User: The target is primosomal replication protein N from Burkholderiales.

Target sequence: MNRVVLTAQIVERQALRYTPAGLPALDLRVAHDSVVQEAGASRKVSFEMRAVGIGAMAERLNRIAVGDTARIAGFLGPIARGKSVVLHITELQSIDPQAPEPAATVREP

Starting minibinder: GKKRKKVYKLFDELREDIIKNSKSEKERKKNLNSLDNWLKLFEKGELGKIDFDDYDPSYMPPEIFFKKLKKIVKVVKQ

Modelled complex:
Amino acid sequence: MNRVVLTAQIVERQALRYTPAGLPALDLRVAHDSVVQEAGASRKVSFEMRAVGIGAMAERLNRIAVGDTARIAGFLGPIARGKSVVLHITELQSIDPQAPEPAATVREP
Amino acid sequence: GKKRKKVYKLFDELREDIIKNSKSEKERKKNLNSLDNWLKLFEKGELGKIDFDDYDPSYMPPEIFFKKLKKIVKVVKQ
């Protein structure tokens, strides 16, 4: 069993690339923040990790704006050339767009 | 131009090779689908963005066709 479900913000998105069979692939960096129970105590969990989508999922992920939050699911594993573990996104369950920043705090020249 | 015509000729030759040399009708359909994907990428100017070492897919195009695709990619990048 190798299944992960995360709510995460899209922090960075690379340009589409393509697999040997000509399928689209998309590399992402995502940020997760939550509060969990561990050993009877509340713990804040905050991290970034790399993720990848392939095929139709890559195209769906490419339409998400950087800064948007999504509920994603998939499996953990390396990419073909990498030694690092990344999240291979196979499900996109919901998208929550980033709220606009308040105008009163905008720095202008 | 001359490069574009050369590339289309190479894709035509690759299509004929796939039709002739695929192991079965099922395999031929998969190989022709890959060829159609590659041709679409060429027409978008994105053929050079294929990552030949990407993921461990359930389907890898046979090496004999994949080598010819690599030659086409080299022509595109000249």

Model: All structures and binding effects discussed here are computed, not measured.

User: Binder W38, in helix 2, hydrogen-bonds to the backbone of target P20. Can you tell me whether W38Y damages the interface?

Model: Yes, predicted binding suffers. The variant has no reliable placement on the target, so there are no contacts to explain why. The starting sequence remains the working design.

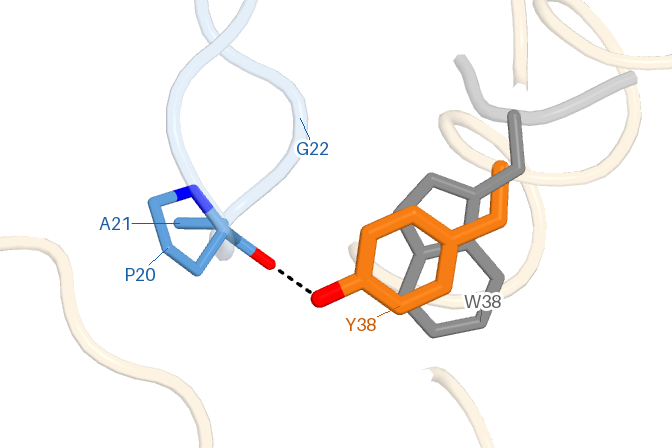
W38Y is shown near target P20, A21 and G22, with the old side chain gray, the new one orange and target residues blue. Only one of the repeated predictions is pictured each time, with dashes for its possible hydrogen bonds; the text goes by what most predictions agree on, which may be fewer bonds.

User: Binder P62 sits in a loop and has no lasting contact with the target. Comment on whether P62G favours or disfavours binding.

Model: It is predicted to do neither, and is not kept. Glycine also stays clear of the target, which may explain the tolerance. Nearby, binder Y59 gains contact with target L23 and I54, while binder P61 leaves target A21.

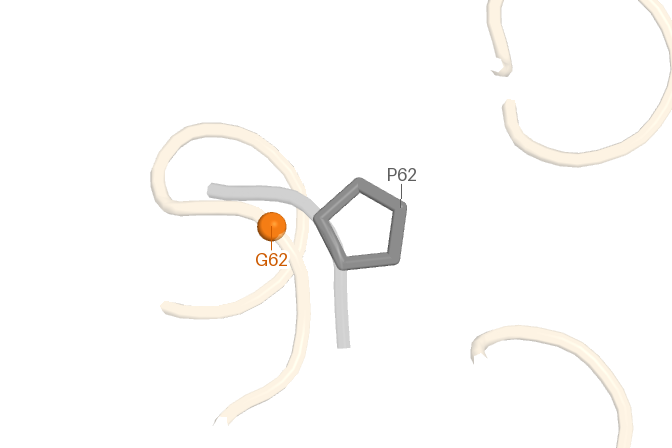
P62G is shown with no target residue near enough to draw.

User: Binder W38 bonds to target P20, and the binder's loop residue I50 grazes target Y18, T19 and P20. Does W38Y with I50V make a weaker or stronger partner?

Model: Apparently neither, in the predictions, so the working design stands. The tyrosine keeps the bond and lies against target P20, A21 and G22, and the valine meets target Y18. Binder D54 and Y59 also reach target P20 and T19, respectively. Since W38Y alone fares worse, I50V seems to compensate.

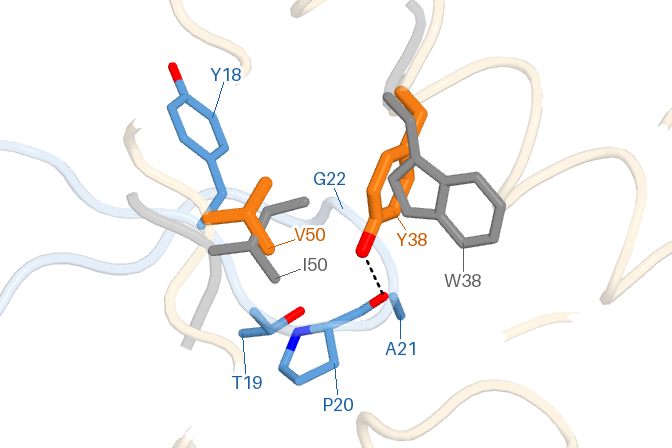
W38Y and I50V appear beside target Y18 through G22.

User: Binder L41, in helix 2, rests on target Y18. The binder's loop residue D51 makes a backbone-to-backbone hydrogen bond with that tyrosine and a salt bridge with target R81. Does L41W with D51F damage the interface?

Model: Yes, binding is expected to suffer, and no dependable complex emerges. Added bulk or the lost charge could be responsible, but the two swaps cannot be separated.

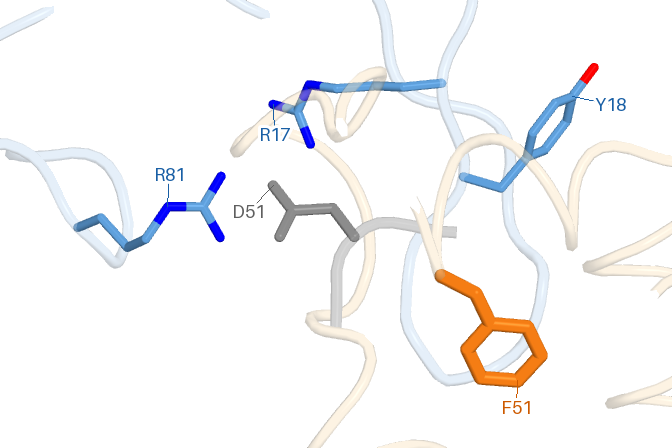
D51F is overlaid on the earlier design's pose, near target R17, Y18 and R81.

User: Binder I50 brushes target Y18 through P20, while binder D51 holds target Y18 and R81. Comment on whether I50F with D51E favours binding.

Model: It disfavours predicted binding, leaving the binder's position uncertain. The charge is preserved, so perhaps one or both larger side chains fit this loop poorly.

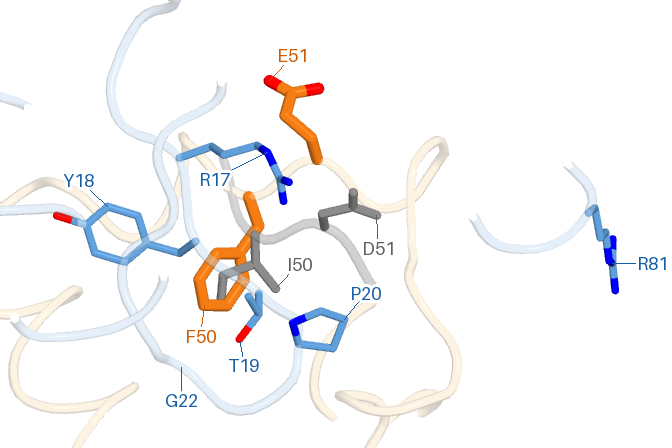
D51E and I50F are shown with target R17 through P20, G22 and R81.

User: Binder L41 leans on target Y18. Is the L41V variant a weaker or stronger partner?

Model: Stronger, the predictions suggest, and it becomes the working design. Valine still touches target Y18, and binder K44 gains a salt bridge with target E59. A shorter hydrophobic side chain may let the helix settle more comfortably against the ring.

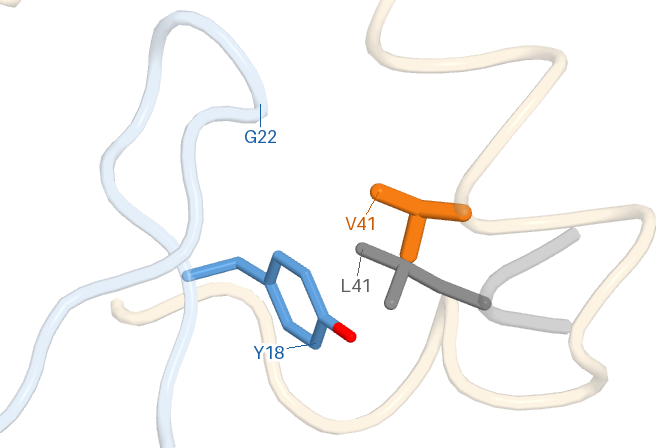
L41V appears beside target Y18 and G22.

User: The binder's loop residue Y59 only skims target A21, and binder W38 bonds to target P20. Would W38Y with Y59L damage the interface?

Model: Yes, modelled binding suffers badly, with no convincing bound arrangement. W38Y is a suspect given its earlier result alone, though Y59L may contribute.

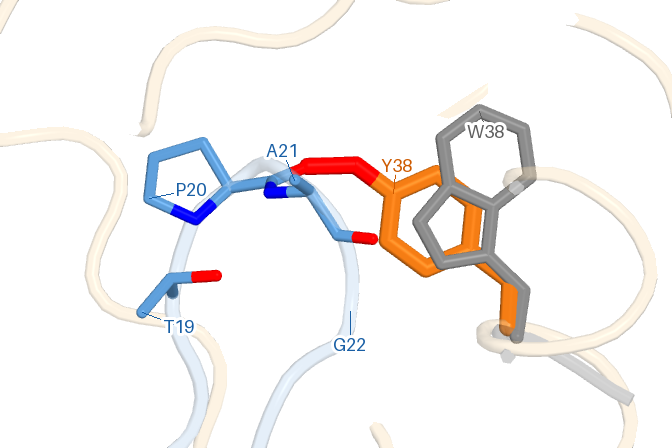
W38Y is shown against target T19 through G22.

User: Binder W38 and V41 contact target P20 and Y18, respectively. Does W38Y with V41A favour or disfavour binding?

Model: It strongly disfavours binding in the model, which cannot place the binder reliably. Alanine may be too small to cover target Y18, but its effect is entangled with that of W38Y.

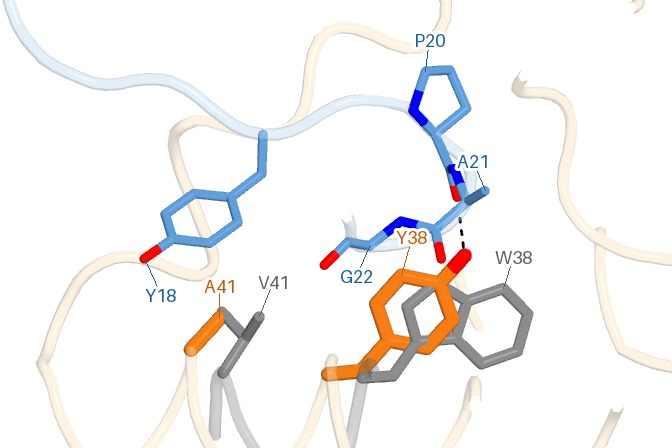
W38Y and V41A appear with target Y18, P20, A21 and G22.

User: In the binder's loop, D54 forms a salt bridge with target R17 and touches target P20, while Y59 grazes target A21. Does D54M with Y59S make a weaker or stronger partner?

Model: Much stronger, by prediction, and both swaps join the working design. Methionine nestles among target R17, T19, A25 and I79, while serine makes no persistent contact. Binder Y55 gains packing against target P78 and a backbone hydrogen bond with target I79, and binder V41 reaches target G22. The binder's K44 salt bridge disappears, as does contact between binder P61 and target P20. A flexible nonpolar chain plausibly suits this largely nonpolar patch better than a carboxylate, although neither swap is tested alone.

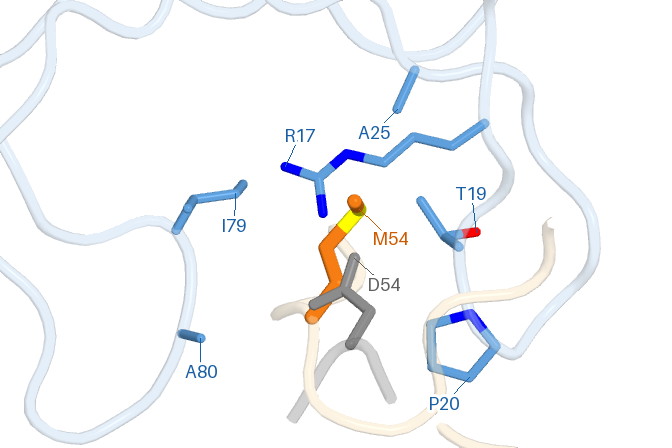
D54M is shown among target R17, T19, P20, A25, I79 and A80.

User: Binder W38 now touches target A21 as well as bonding to P20. Binder D51 pairs with target R17 and the backbone of target Y18. Can you tell me whether W38N with D51R damages the interface?

Model: Yes, computed binding falls sharply, and no trustworthy pose is found. Arginine could repel target R17, and asparagine lacks most of tryptophan's bulk. Either might account for the drop.

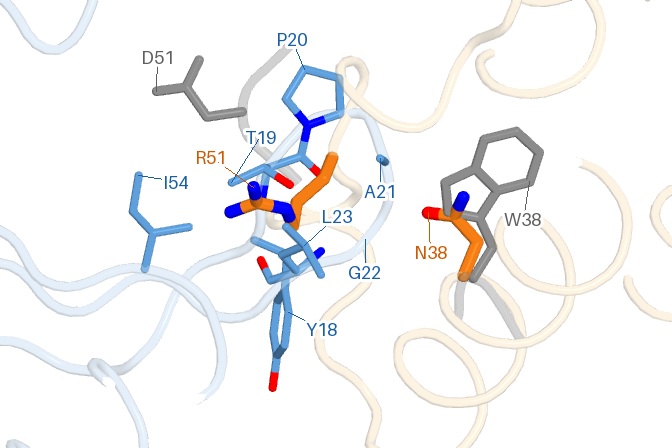
D51R and W38N are overlaid on the earlier design's pose, near target Y18 through L23 and I54.

User: The binder's loop residue S58 lightly brushes target A21 and L23, and binder F66, in helix 3, rests on target P20. Comment on whether S58M with F66V favours binding.

Model: It favours predicted binding, and both swaps enter the working design. Methionine packs against target A21 and L23, while valine has no stable contact. Binder P61 returns to target P20, and binder W38 leaves target A21. The longer side chain probably covers nonpolar surface that serine hardly reaches, but F66V may share the credit.

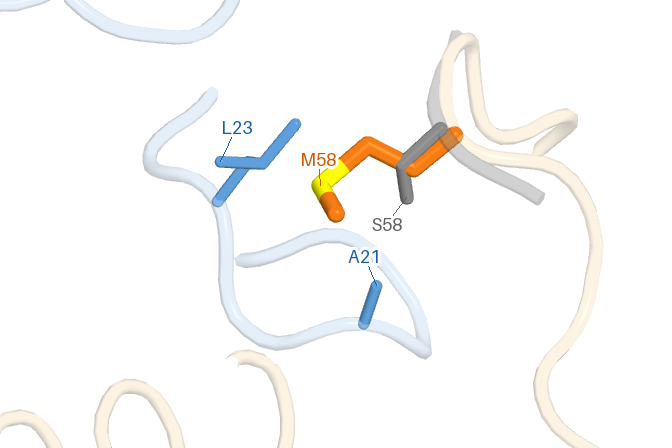
S58M appears beside target A21 and L23.

User: Binder W38 still bonds to the backbone of target P20. On this working design, is the W38Y variant a weaker or stronger partner?

Model: Weaker, it appears from the model. Tyrosine retains the hydrogen bond and adds packing against target P20, A21 and G22, so the contacts do not explain the decline.

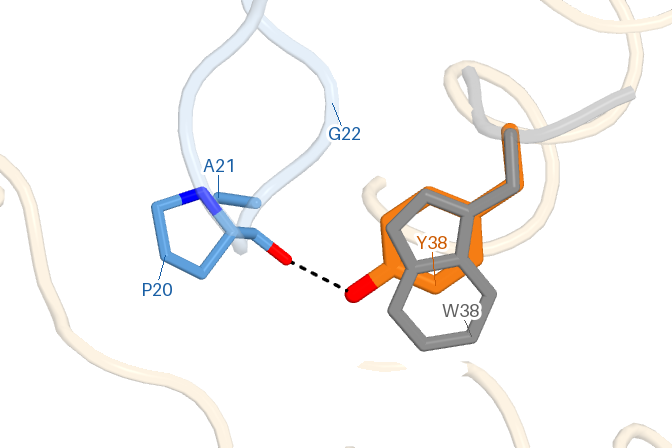
W38Y is shown with target P20, A21 and G22.

User: Starting from that same bond between binder W38 and target P20, does W38F damage the interface?

Model: Yes, binding is predicted to suffer greatly. Phenylalanine lies against target P20, A21 and G22, but its ring has no hydrogen-bond donor. Binder N37 also loses its bond to the backbone of target A21. Packing alone seems a poor substitute for these polar links.

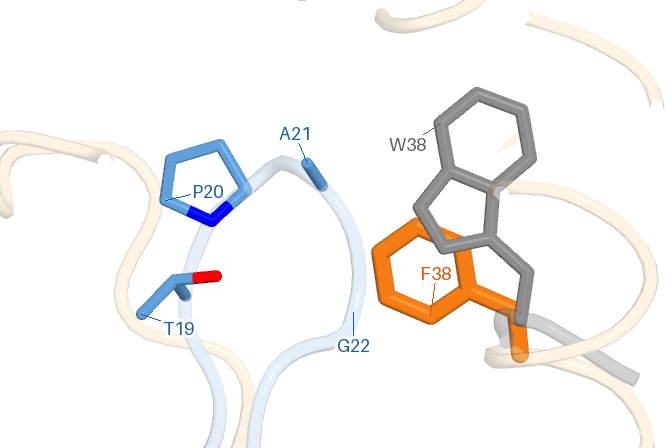
W38F appears next to target T19 through G22.

User: Binder V41 sits against target Y18. Does V41K favour or disfavour binding?

Model: It heavily disfavours modelled binding. Lysine touches target Y18 and G22, but binder N37 loses both its bond to target A21 and its contact with target G22. A long, charged chain may disturb the helix's fit where compact valine does not.

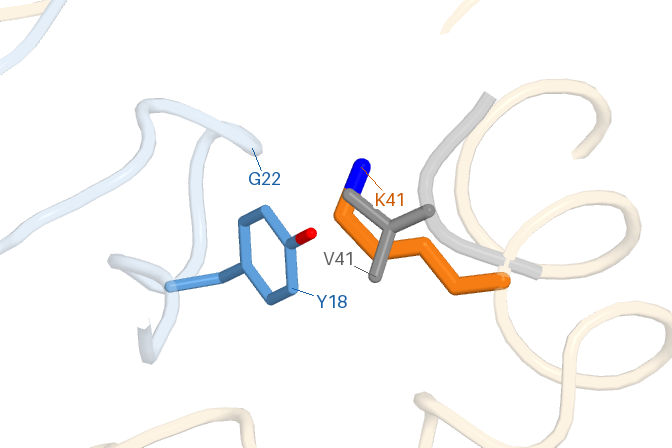
V41K is shown beside target Y18 and G22.

User: In the binder's loop, K49 packs against target Y18 and bonds to its backbone, and M60 rests on target P20. Does K49I with M60R make a weaker or stronger partner?

Model: Far weaker, according to the predictions. Isoleucine keeps both interactions and adds target R17, but arginine scarcely reaches target P20. Binder Y55 loses its packing with target P78 and A80 and its bond to target R81. Trading nonpolar cover on the proline for a charge may be costly, though neither swap is isolated.

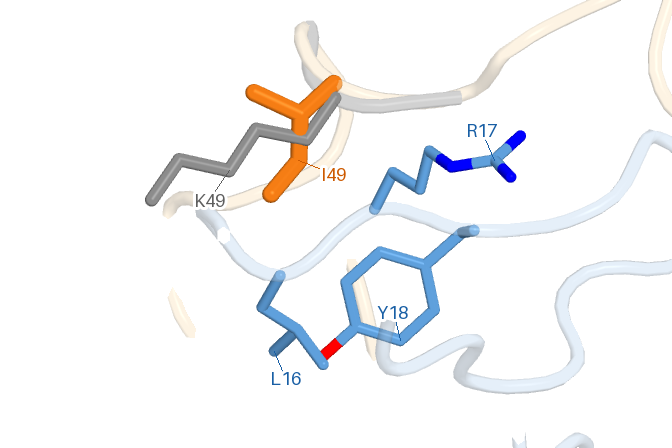
K49I appears with target L16, R17 and Y18.

User: The binder's loop residue E46 touches and hydrogen-bonds to target Y18, while binder W38 bonds to target P20. Would W38Y with E46K damage the interface?

Model: Yes, a large loss of binding is expected. The new tyrosine keeps the bond and contacts target P20 through G22, while lysine touches target Y18 without bonding. Binder K49 gains target R17, but binder N37 and P61 leave target G22 and P20, and binder Y55 loses its bond to target R81. The drop exceeds that of W38Y alone, suggesting that the glutamate's hydrogen bond matters.

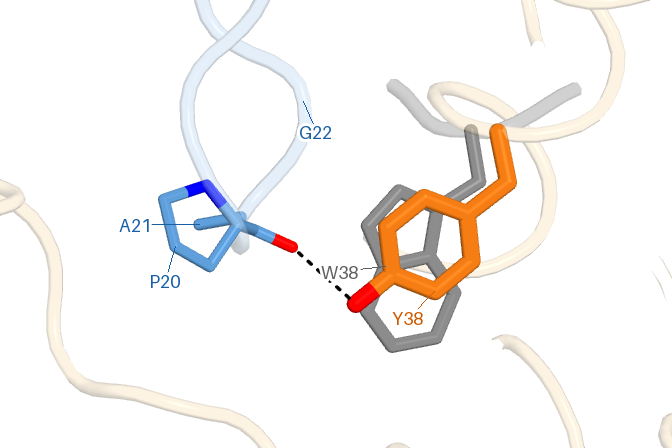
W38Y is drawn near target P20, A21 and G22.

User: Binder D51 has a salt bridge with target R17 and a backbone bond with target Y18. Comment on whether D51A favours or disfavours binding.

Model: It strongly disfavours computed binding. Alanine preserves the backbone bond and touches target R17, as binder K49 now does, but the salt bridge is gone. Binder Y55 also loses packing with target P78, I79 and A80. The negative charge probably both engages the arginine and helps position the binder's loop.

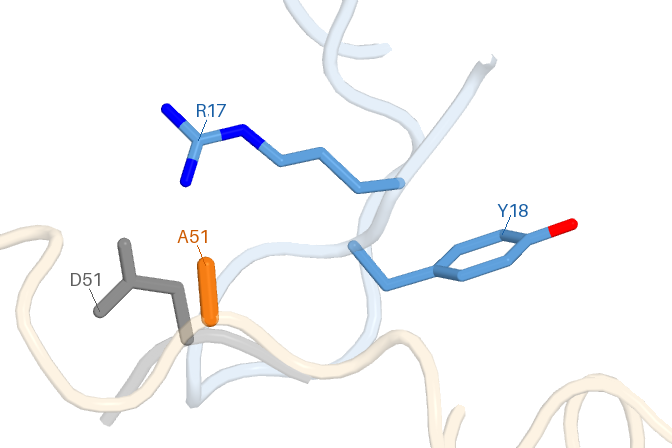
D51A is shown with target R17 and Y18.

User: In the binder's loop, F52 just grazes target P20. Binder D56 lies along target T19, P20 and A21, hydrogen-bonding to T19 and the A21 backbone. Does F52S with D56N make a weaker or stronger partner?

Model: Much weaker, the model suggests, with no settled binding position. Asparagine may upset the aspartate's hydrogen bonds, or phenylalanine may be needed to support the loop. This pair cannot distinguish those explanations.

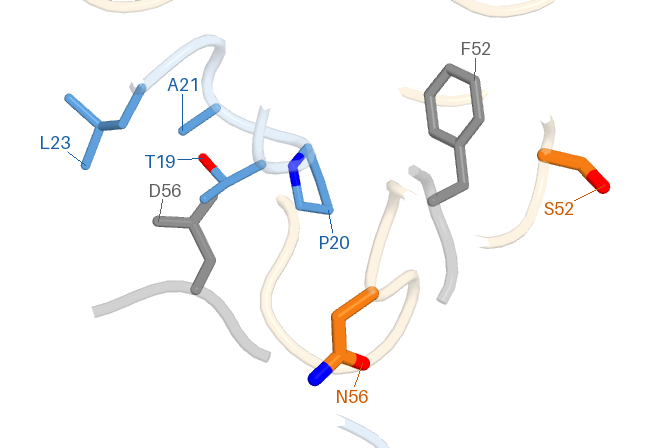
D56N and F52S are overlaid on the earlier design's pose, near target T19, P20, A21 and L23.

User: Binder D51 engages target R17 and Y18. The binder's loop residue Y55 stretches along target P78 through R81, bonding to the backbone at I79 and R81. Does D51L with Y55Q damage the interface?

Model: Yes, predicted binding suffers severely, and the bound arrangement is unresolved. Leucine cannot form the salt bridge, and glutamine lacks tyrosine's broad ring, so both may contribute.

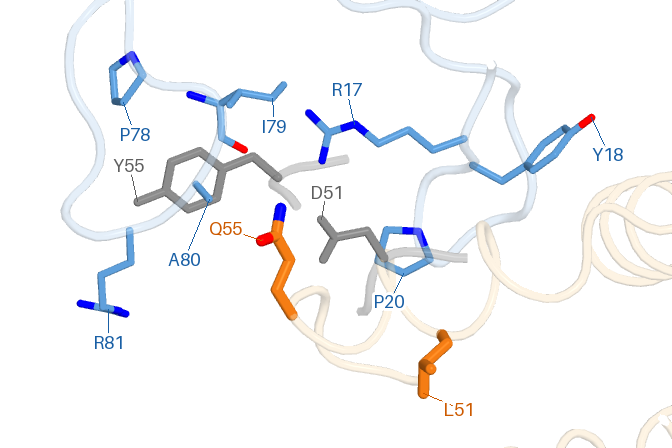
Y55Q and D51L are overlaid on the earlier design's pose, near target R17, Y18, P20 and P78 through R81.

User: Which design comes out best overall?

Model: The one carrying L41V, D54M, S58M, Y59S and F66V. It is predicted to bind far better than the starting design, and its interface is modelled with confidence.

Final sequence: GKKRKKVYKLFDELREDIIKNSKSEKERKKNLNSLDNWLKVFEKGELGKIDFDMYDPMSMPPEIFVKKLKKIVKVVKQ

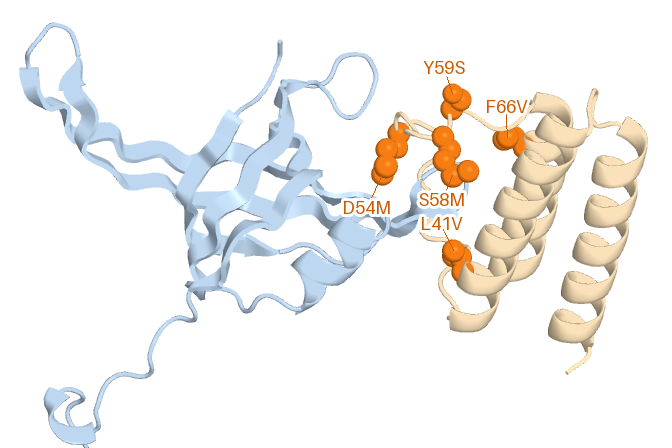
The whole final complex shows the target in pale blue and the binder in pale orange, with side chains that differ from the start as orange spheres.

User: What does this target want from a binder?

Model: The predictions favour a binder that grips target R17 through L23 with hydrogen bonds and surrounds them with nonpolar packing. In the binder's helix 2, that means N37 and W38 bonding to the target backbone, with a compact hydrophobic residue such as valine at 41. In the binder's loop, they favour E46 bonding to target Y18, backbone pairing through positions 49 and 51, and aspartate at 51 facing target R17.

The best model also has binder Y55 along target P78 through R81, D56 at target T19 and A21, and M60 and P61 over target P20. Methionines at binder 54 and 58 cover the patches around target A25 and L23, though each is supported only as part of a pair.

The predictions argue against replacing binder W38, even with another aromatic residue, putting lysine at 41, or removing the charge at 51. Paired swaps also caution against positive charges at binder 46 and 60.